# Side-chain swaps in a minibinder against a peptidase C39 domain-containing protein

The target was a peptidase C39 domain-containing protein from Andrewesvirinae.

Target sequence: MEKFTCFNYNPTKARIGDCVLRAITAFEYVERKLKNVEQISSEELYEKVKLGITSYGDYTLQRYFEKYLSEHGYVRVEAFNYIDNIRIRTENQLAMFCKNFNVMALALSNTHMAYVDPILGVVDTWDSRRKRLEYFYIKEEDVERLELKLTEDVDGNTNIKRVSTKENTIGYNKINGKSPIQMGLK

Starting binder sequence: NEIVEILIDDLEFLQMIMMKLIAQAANKVKKAKGNKKEVKKIIKKLRKQVKKILKQMEEIIEKLEENL

Here is the predicted structure of the unmutated complex.
């Protein structure tokens, strides 16, 4: 199995049903460090993510957290669709994909979200690596960088974006062989 | 055995990843036609990527043997 890293991004360290907030915070914390964009604490970022999603509604509801994701450059990929003939069925397989392609991802399984890091593997408060994916999310710039071909769903749903030309900082790069998450932990 | 099926599924997944990496390398070599220095970089990177995947596959095969 790929690596599992136990970490709780909730500022209070409470173990509650905030997996969406924890996972998105983990992703964006790492992304901000890699892009050298406005550096804020993970605690401040958690609150920013929470406010950003709850401005639309209950953050546990897919339609609201997906609105946040789409506005922040994420692309939803259905787990049963091929990315260029690759079926990614589990968090562990997504971690294999992320590791081999240097990609950051959010894994959505039945009622659970985890962050998947190309170095740290699955980042969660419990070992969710065996969970089967419904969807996962990656940045549009990574789709472009890797020349991935996404399959649109049958009804042309806007939740799966076709890659268009946009110039942005690409990818996740190793820095001294450690993930920024480990560097940002207390 | 459910564990064996999971491990075989993961092996098949790694095979698909390797095929994608080879296809990407082939496309990059085609686009770099005439630049030997660039082609050498692409091939060197592909070799490292393939070695990494083969090592992951060996680890899974060892786990398969443990679950016999």
């Amino acid at each position: 199995m790929e690596k599992f890293t136990c970490f709780n991004y909730n500022p209070t360290k409470a173990r509650i049903g905030d997996c969406v907030l924890r996972a998105i915070t983990a992703f964006e914390y790492v992304e901000r460090k890699l892009k050298n964009v406005e550096q804020i604490s993970s605690e401040e970022l958690y609150e920013k993510v929470k406010l950003g999603i709850t401005s639309y509604g209950d953050y546990t509801l897919q339609r609201y957290f997906e609105k946040y994701l789409s506005e922040h450059g994420y692309v939803r990929v259905e787990a049963f669709n091929y990315i260029d003939n690759i079926r990614i069925r589990t968090e562990n397989q997504l971690a294999m994909f992320c590791k081999n392609f240097n990609v950051m991802a959010l894994a959505l399984s039945n009622t659970h979200m985890a962050y998947v890091d190309p170095i740290l593997g699955v980042v969660d408060t419990w070992d969710s690596r065996r969970k089967r994916l419904e969807y996962f999310y990656i940045k549009e710039e990574d789709v472009e960088r890797l020349e991935l071909k996404l399959t649109e769903d049958v009804d042309g749903n806007t939740n799966i974006k076709r890659v268009s030309t946009k110039e942005n900082t690409i990818g996740y790069n190793k820095i001294n062989g450690k993930s920024p998450i480990q560097m940002g932990l207390k | 055995n459910e564990i064996v099926e999971i491990l075989i599924d993961d092996l098949e997944f790694l095979q698909m990843i390797m095929m994608k990496l080879i296809a990407q390398a082939a496309n990059k070599v085609k686009k770099a036609k005439g630049n030997k220095k660039e082609v050498k970089k692409i091939i060197k990177k592909l070799r490292k990527q393939v070695k990494k995947i083969l090592k992951q596959m060996e680890e899974i095969i060892e786990k398969l043997e443990e679950n016999l």

All structures and outcomes below were computed from a structural model and remain predictions, unverified by experiment.

## Helix 1 and the periphery of the interface

The D10N swap was computed to be neutral relative to the starting design, the initial baseline. On binder helix 1, Asp10 had hydrogen-bonded to target Asn92 and Gln93 and packed against Met96. The uncharged asparagine kept only the packing, suggesting that those hydrogen bonds were dispensable or offset elsewhere.

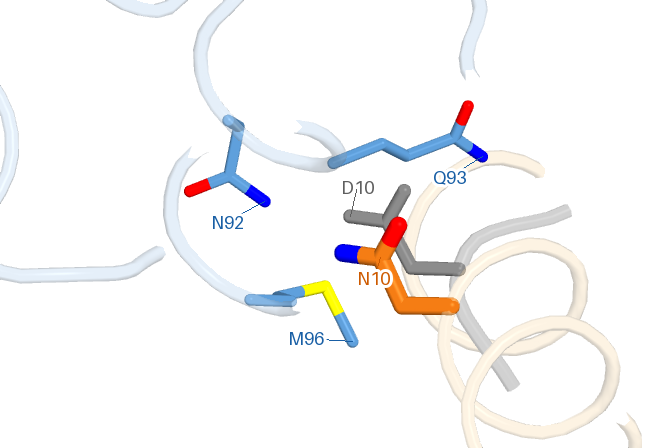
D10N beside target Asn92, Gln93 and Met96, with the old side chain in gray, the new one in orange and target residues in blue. Dashes in these pictures mark polar contacts in a single prediction; the discussion ignores those that don't recur across predictions.

L14M also left the calculation essentially unchanged. Leucine and methionine both rested against target Met96, so this contact appeared to accept either a branched or a flexible hydrophobic side chain. Leu14 was retained.

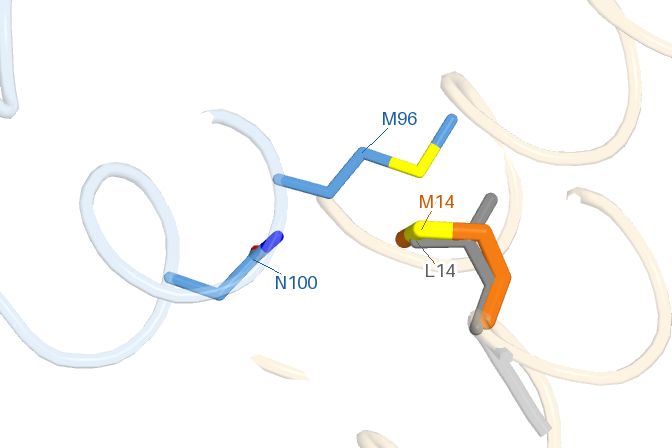
L14M with target Met96 and Asn100, the old binder superimposed on the new pose.

A variant combining K31R on helix 1 with K63L on helix 2 was neither favored nor disfavored. Arg31 formed a salt bridge with target Glu147, which the lysine had only grazed, while position 63 stayed marginal to target Met1. The added charge pair brought no net benefit, and neither swap was kept.

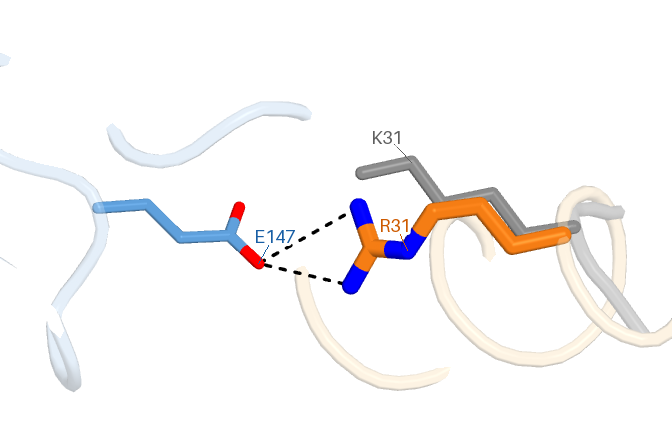
K31R near target Glu147, the old binder superimposed on the new pose.

D9N was disfavored by the calculation. Binder Asp9 had formed a salt bridge with target Arg89 and a hydrogen bond with Gln93. Asparagine has a similar shape but replaces a charged oxygen with a hydrogen-bond donor, which may have suited these partners poorly. The variant could not be placed reliably on the target, so its contacts were unknown.

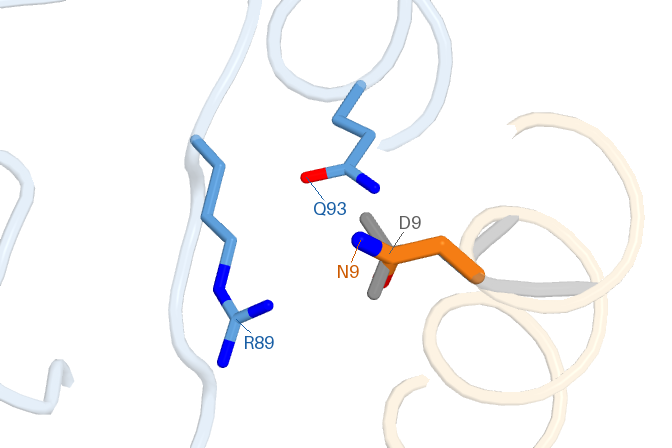
D9N near target Arg89 and Gln93, the variant superimposed on the earlier design's pose.

Together, N27Q and I60L made no appreciable computed difference. Gln27 lost the asparagine's faint contact with target Glu147. On helix 2, Leu60 brushed target Met96, as isoleucine had, and also Met1. Both positions were peripheral in this pose, and the starting design remained the baseline.

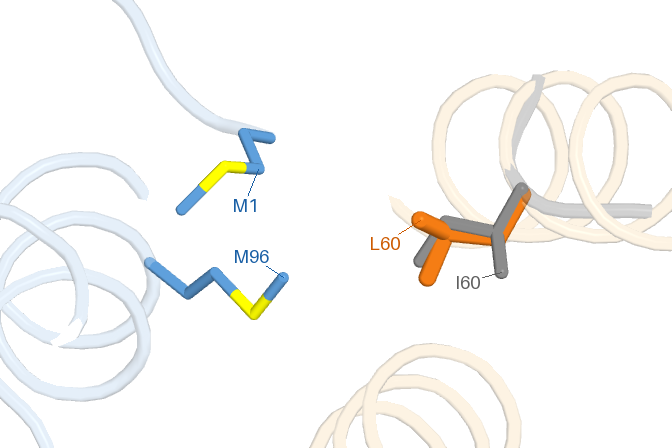
I60L with target Met1 and Met96, the old binder superimposed on the new pose.

## The surface around target Asn100 and Phe101

I53V, on helix 2, was computed to be favorable and became the baseline. Isoleucine had packed against target Asn100, whereas the shorter valine scarcely reached it. Binder Gln56 gained packing with target Lys99 and a hydrogen bond to Asn100, but these had also appeared in neutral variants and could not alone explain the gain. Less bulk may have let the helix settle more comfortably.

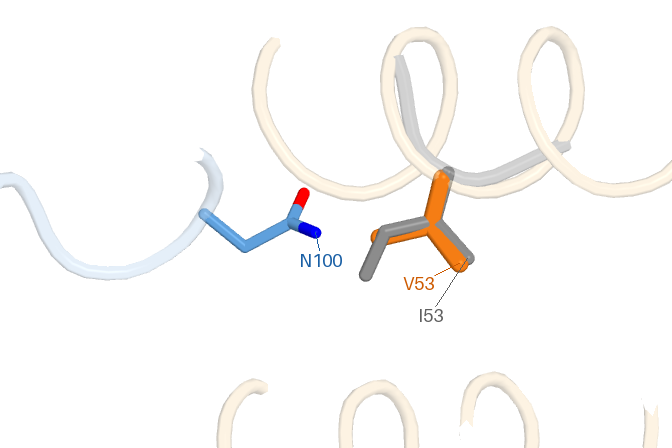
I53V beside target Asn100, the old binder superimposed on the new pose.

The calculation disfavored V53L. Like valine, leucine made only glancing contact with target Asn100, and binder Gln56 regained a hydrogen bond to target Glu2. These contacts did not explain the loss, although valine's advantage over both larger residues suggested limited room. Val53 stayed.

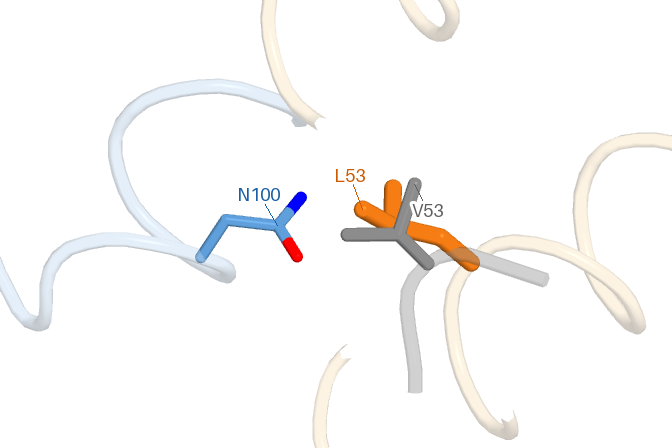
V53L beside target Asn100.

K20R, on helix 1, was computed to be unfavorable. Lys20 packed against target Asp84, Ile86 and Phe101, formed a salt bridge with Asp84 and hydrogen-bonded to the Leu146 backbone. Arginine reproduced all of this, leaving the cause unclear. Its broad guanidinium group may have fitted less well than lysine's compact tip.

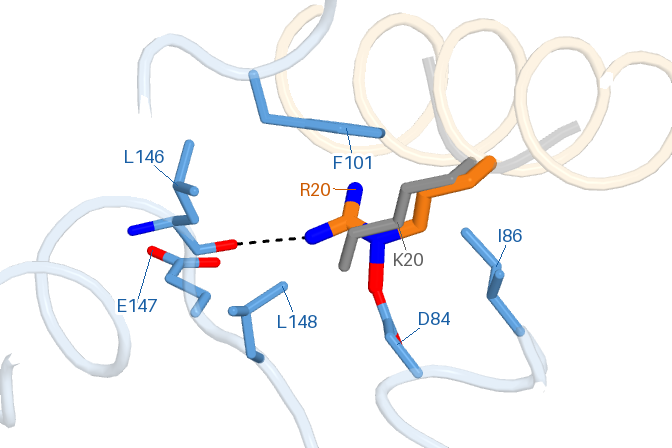
K20R among target Asp84, Ile86, Phe101, Leu146, Glu147 and Leu148.

K52F, on helix 2, was favored by the calculation and carried forward. Lys52 had packed against target Lys99 and hydrogen-bonded to its backbone. Phenylalanine gave up that bond but covered both Lys99 and Asn100, and probably benefited from removing a positive charge beside the target lysine. Elsewhere, binder Asn27 gained a hydrogen bond to target Glu147, while binder Asp10 lost its bond to Asn92.

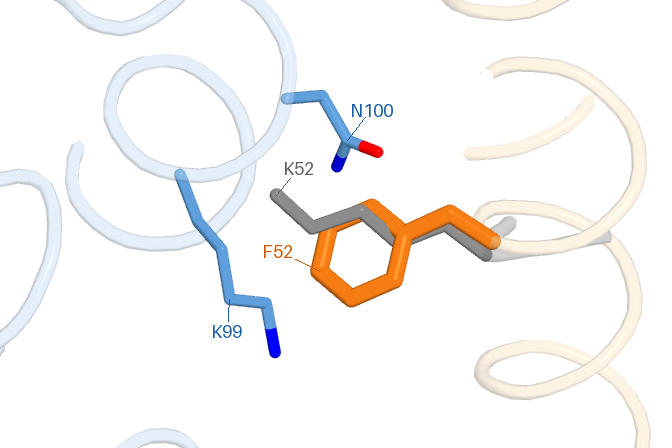
K52F beside target Lys99 and Asn100.

## Helix 1 and the target loops

F13V was computed to be favorable and joined the baseline. Phe13 had contacted target Ile86, Ile88, Gln93, Met96 and Phe97, whereas valine packed only against Gln93. Binder Asp10 also gained a hydrogen bond to Gln93. Despite its extensive contacts, the ring may have been too bulky for helix 1 to seat well.

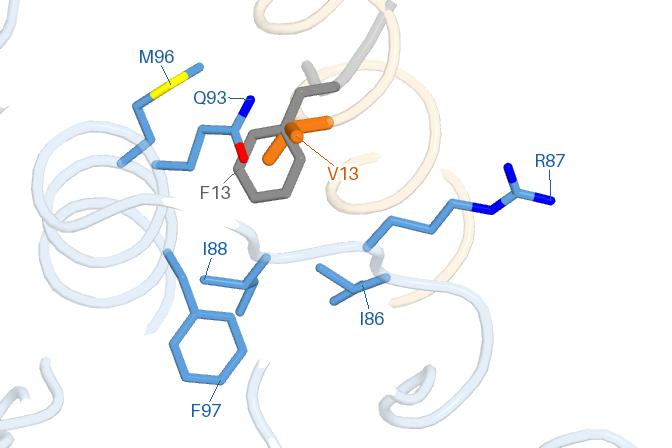
F13V among target Ile86, Arg87, Ile88, Gln93, Met96 and Phe97.

Shortening a side chain with Q24N was disfavored by the calculation. Gln24 had lightly touched target Phe101, Arg145, Leu146 and Glu147, and asparagine reached only Phe101 and Leu146. Binder Lys20 gained a hydrogen bond to the target Glu147 backbone. Glutamine's reach may have mattered, though such faint contacts offered little explanation. Gln24 was retained.

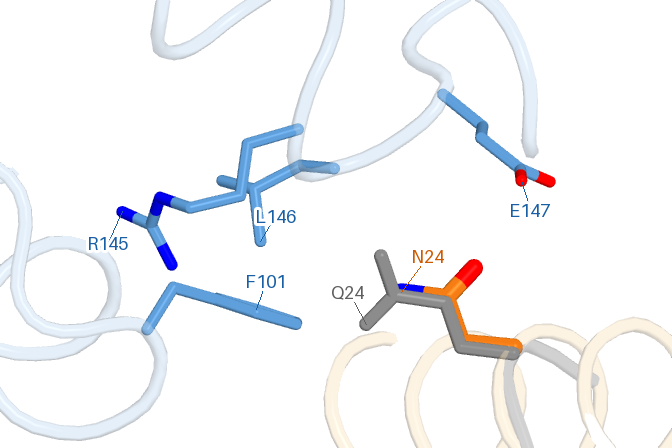
Q24N with target Phe101, Arg145, Leu146 and Glu147.

The paired swaps M16Q and A23K were favored by the calculation, and both entered the baseline. Gln16 preserved methionine's packing on target Asn85 and Ile86, and its amide added a hydrogen bond to the Arg87 backbone. Lys23 formed a salt bridge with target Asp84, where alanine had made no persistent contact. Both plausibly complemented the polar groups of this loop, but their contributions were not separated.

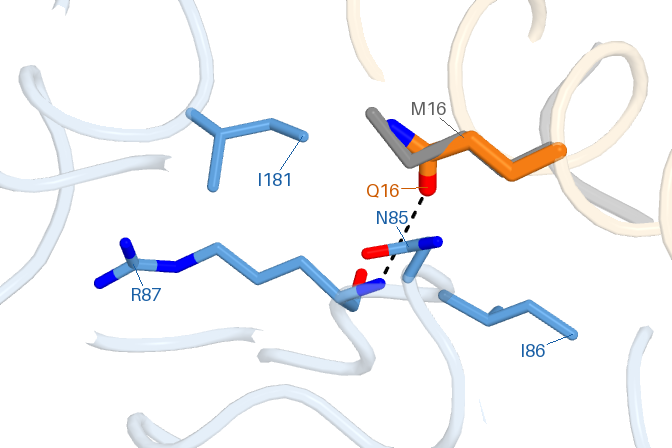
M16Q with target Asn85, Ile86, Arg87 and Ile181.

I3E was computed to be neutral and was not adopted. Isoleucine had made no lasting target contact, whereas Glu3 formed a salt bridge with target Arg130. Binder Lys20 gained a bond to the target Glu147 backbone, but the binder's Lys23 salt bridge and Asn27 hydrogen bond disappeared. The gains and losses may have cancelled.

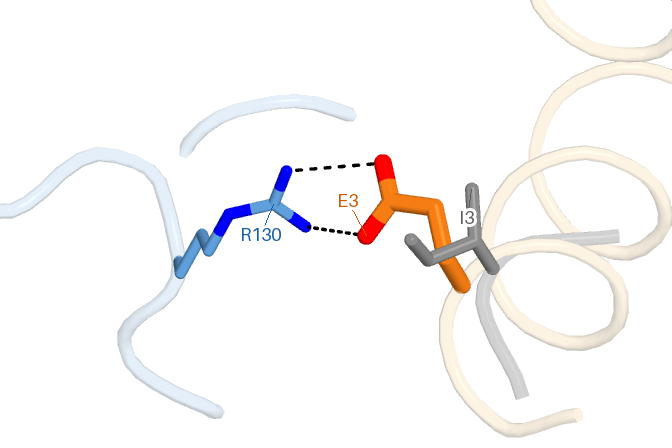
I3E near target Arg130.

The calculation strongly disfavored E12P combined with Q24R. Pro12 lost glutamate's slight contact with target Ile181, and proline, lacking a backbone amide hydrogen, tends to disrupt helices. Arg24 packed on target Leu146 and hydrogen-bonded to the Arg145 backbone, but lay close to that residue's positive charge. Binder Gln16 also lost its packing on target Asn85, and Lys23 its salt bridge. Helix distortion, repulsion or both could have been responsible, and neither swap was kept.

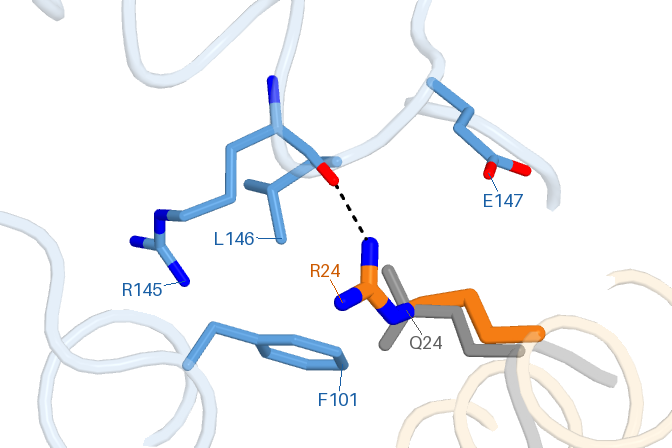
Q24R with target Phe101, Arg145, Leu146 and Glu147.

## Contacts along the target helix from Gln93 to Asn100

D9S had little computed effect, and Asp9 stayed. Serine replaced the salt bridge to target Arg89 with a hydrogen bond and kept the bond to Gln93, while binder Lys23 lost its salt bridge. A negative charge therefore seemed unnecessary in this baseline. The earlier asparagine result may have reflected hydrogen-bond geometry, although it arose in a different baseline.

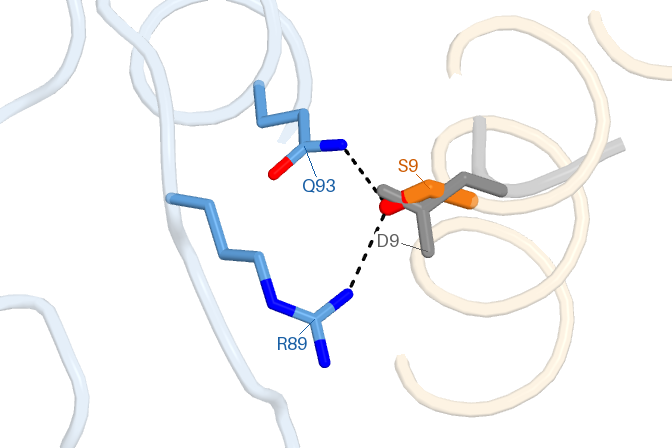
D9S beside target Arg89 and Gln93.

V13Q was computed to be strongly unfavorable. Valine had packed against target Gln93, but the glutamine variant yielded no dependable binding arrangement. A longer, polar side chain was probably hard to accommodate in the largely hydrophobic site once occupied by phenylalanine. Val13 was retained.

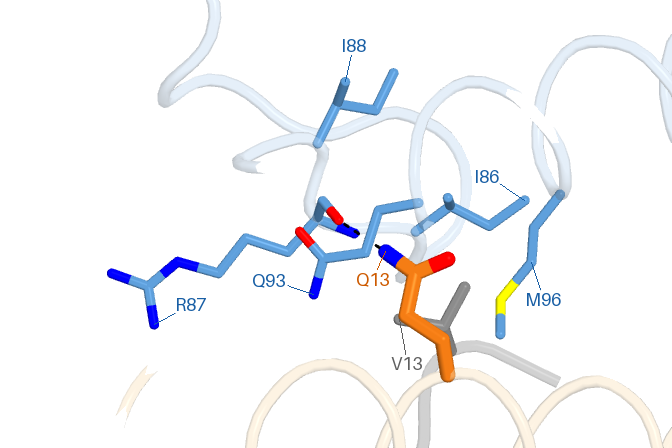
V13Q near target Ile86, Arg87, Ile88, Gln93 and Met96.

Q56N, on helix 2, was heavily disfavored by the calculation. Gln56 had packed against target Lys99 and hydrogen-bonded to Asn100. Asparagine, one methylene shorter, lost the bond and only skimmed Lys99. The binder's Lys23 salt bridge and Asn27 hydrogen bond were also lost. The amide apparently needed glutamine's length to reach its partner, and Gln56 stayed.

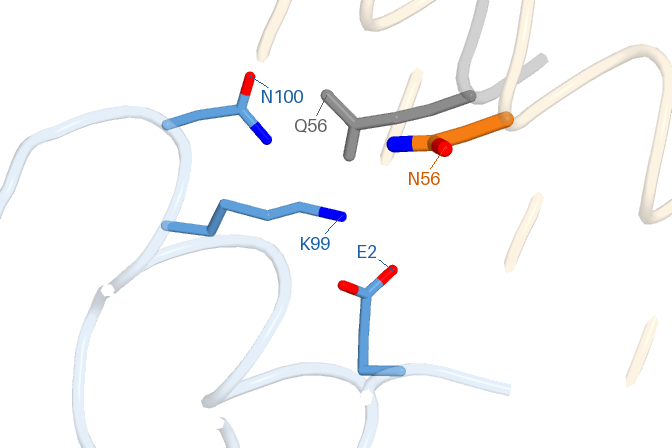
Q56N with target Glu2, Lys99 and Asn100.

## The resulting interface

The best design carried F13V, M16Q, A23K, K52F and I53V. The calculation favored it by a wide margin over the starting design, and its interface was predicted with confidence.

Final binder sequence: NEIVEILIDDLEVLQQIMMKLIKQAANKVKKAKGNKKEVKKIIKKLRKQVKFVLKQMEEIIEKLEENL

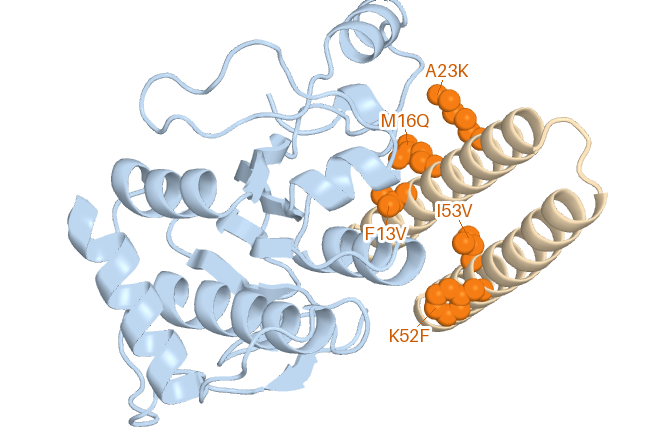
The final complex, with the target in pale blue, the binder in pale orange and side chains that differ from the start as orange spheres.

The predictions favored a hydrophobic center on helix 1, with binder Leu14, Ile17 and Leu21 covering target Ile86, Met96 and Phe101, and a small nonpolar valine at position 13. Around it, they supported aspartate or serine at position 9 facing target Arg89 and Gln93, lysine at 20 facing Asp84, and glutamine at 24. Gln16 and Lys23 were favored as a pair along the target loop from Asp84 to Arg87. On helix 2, the preferred residues near target Lys99 and Asn100 were an aromatic phenylalanine at 52, a compact valine at 53 and a hydrogen-bonding glutamine at 56.

The predictions argued against larger side chains at binder positions 13, 20 and 53, against asparagine at 9, 24 and 56, and against combining Pro12 with Arg24. Variants with added peripheral salt bridges, to target Arg130 or Glu147, showed no computed benefit. Overall, the calculation appeared to favor side chains of the appropriate size and reach over those that simply made more contacts.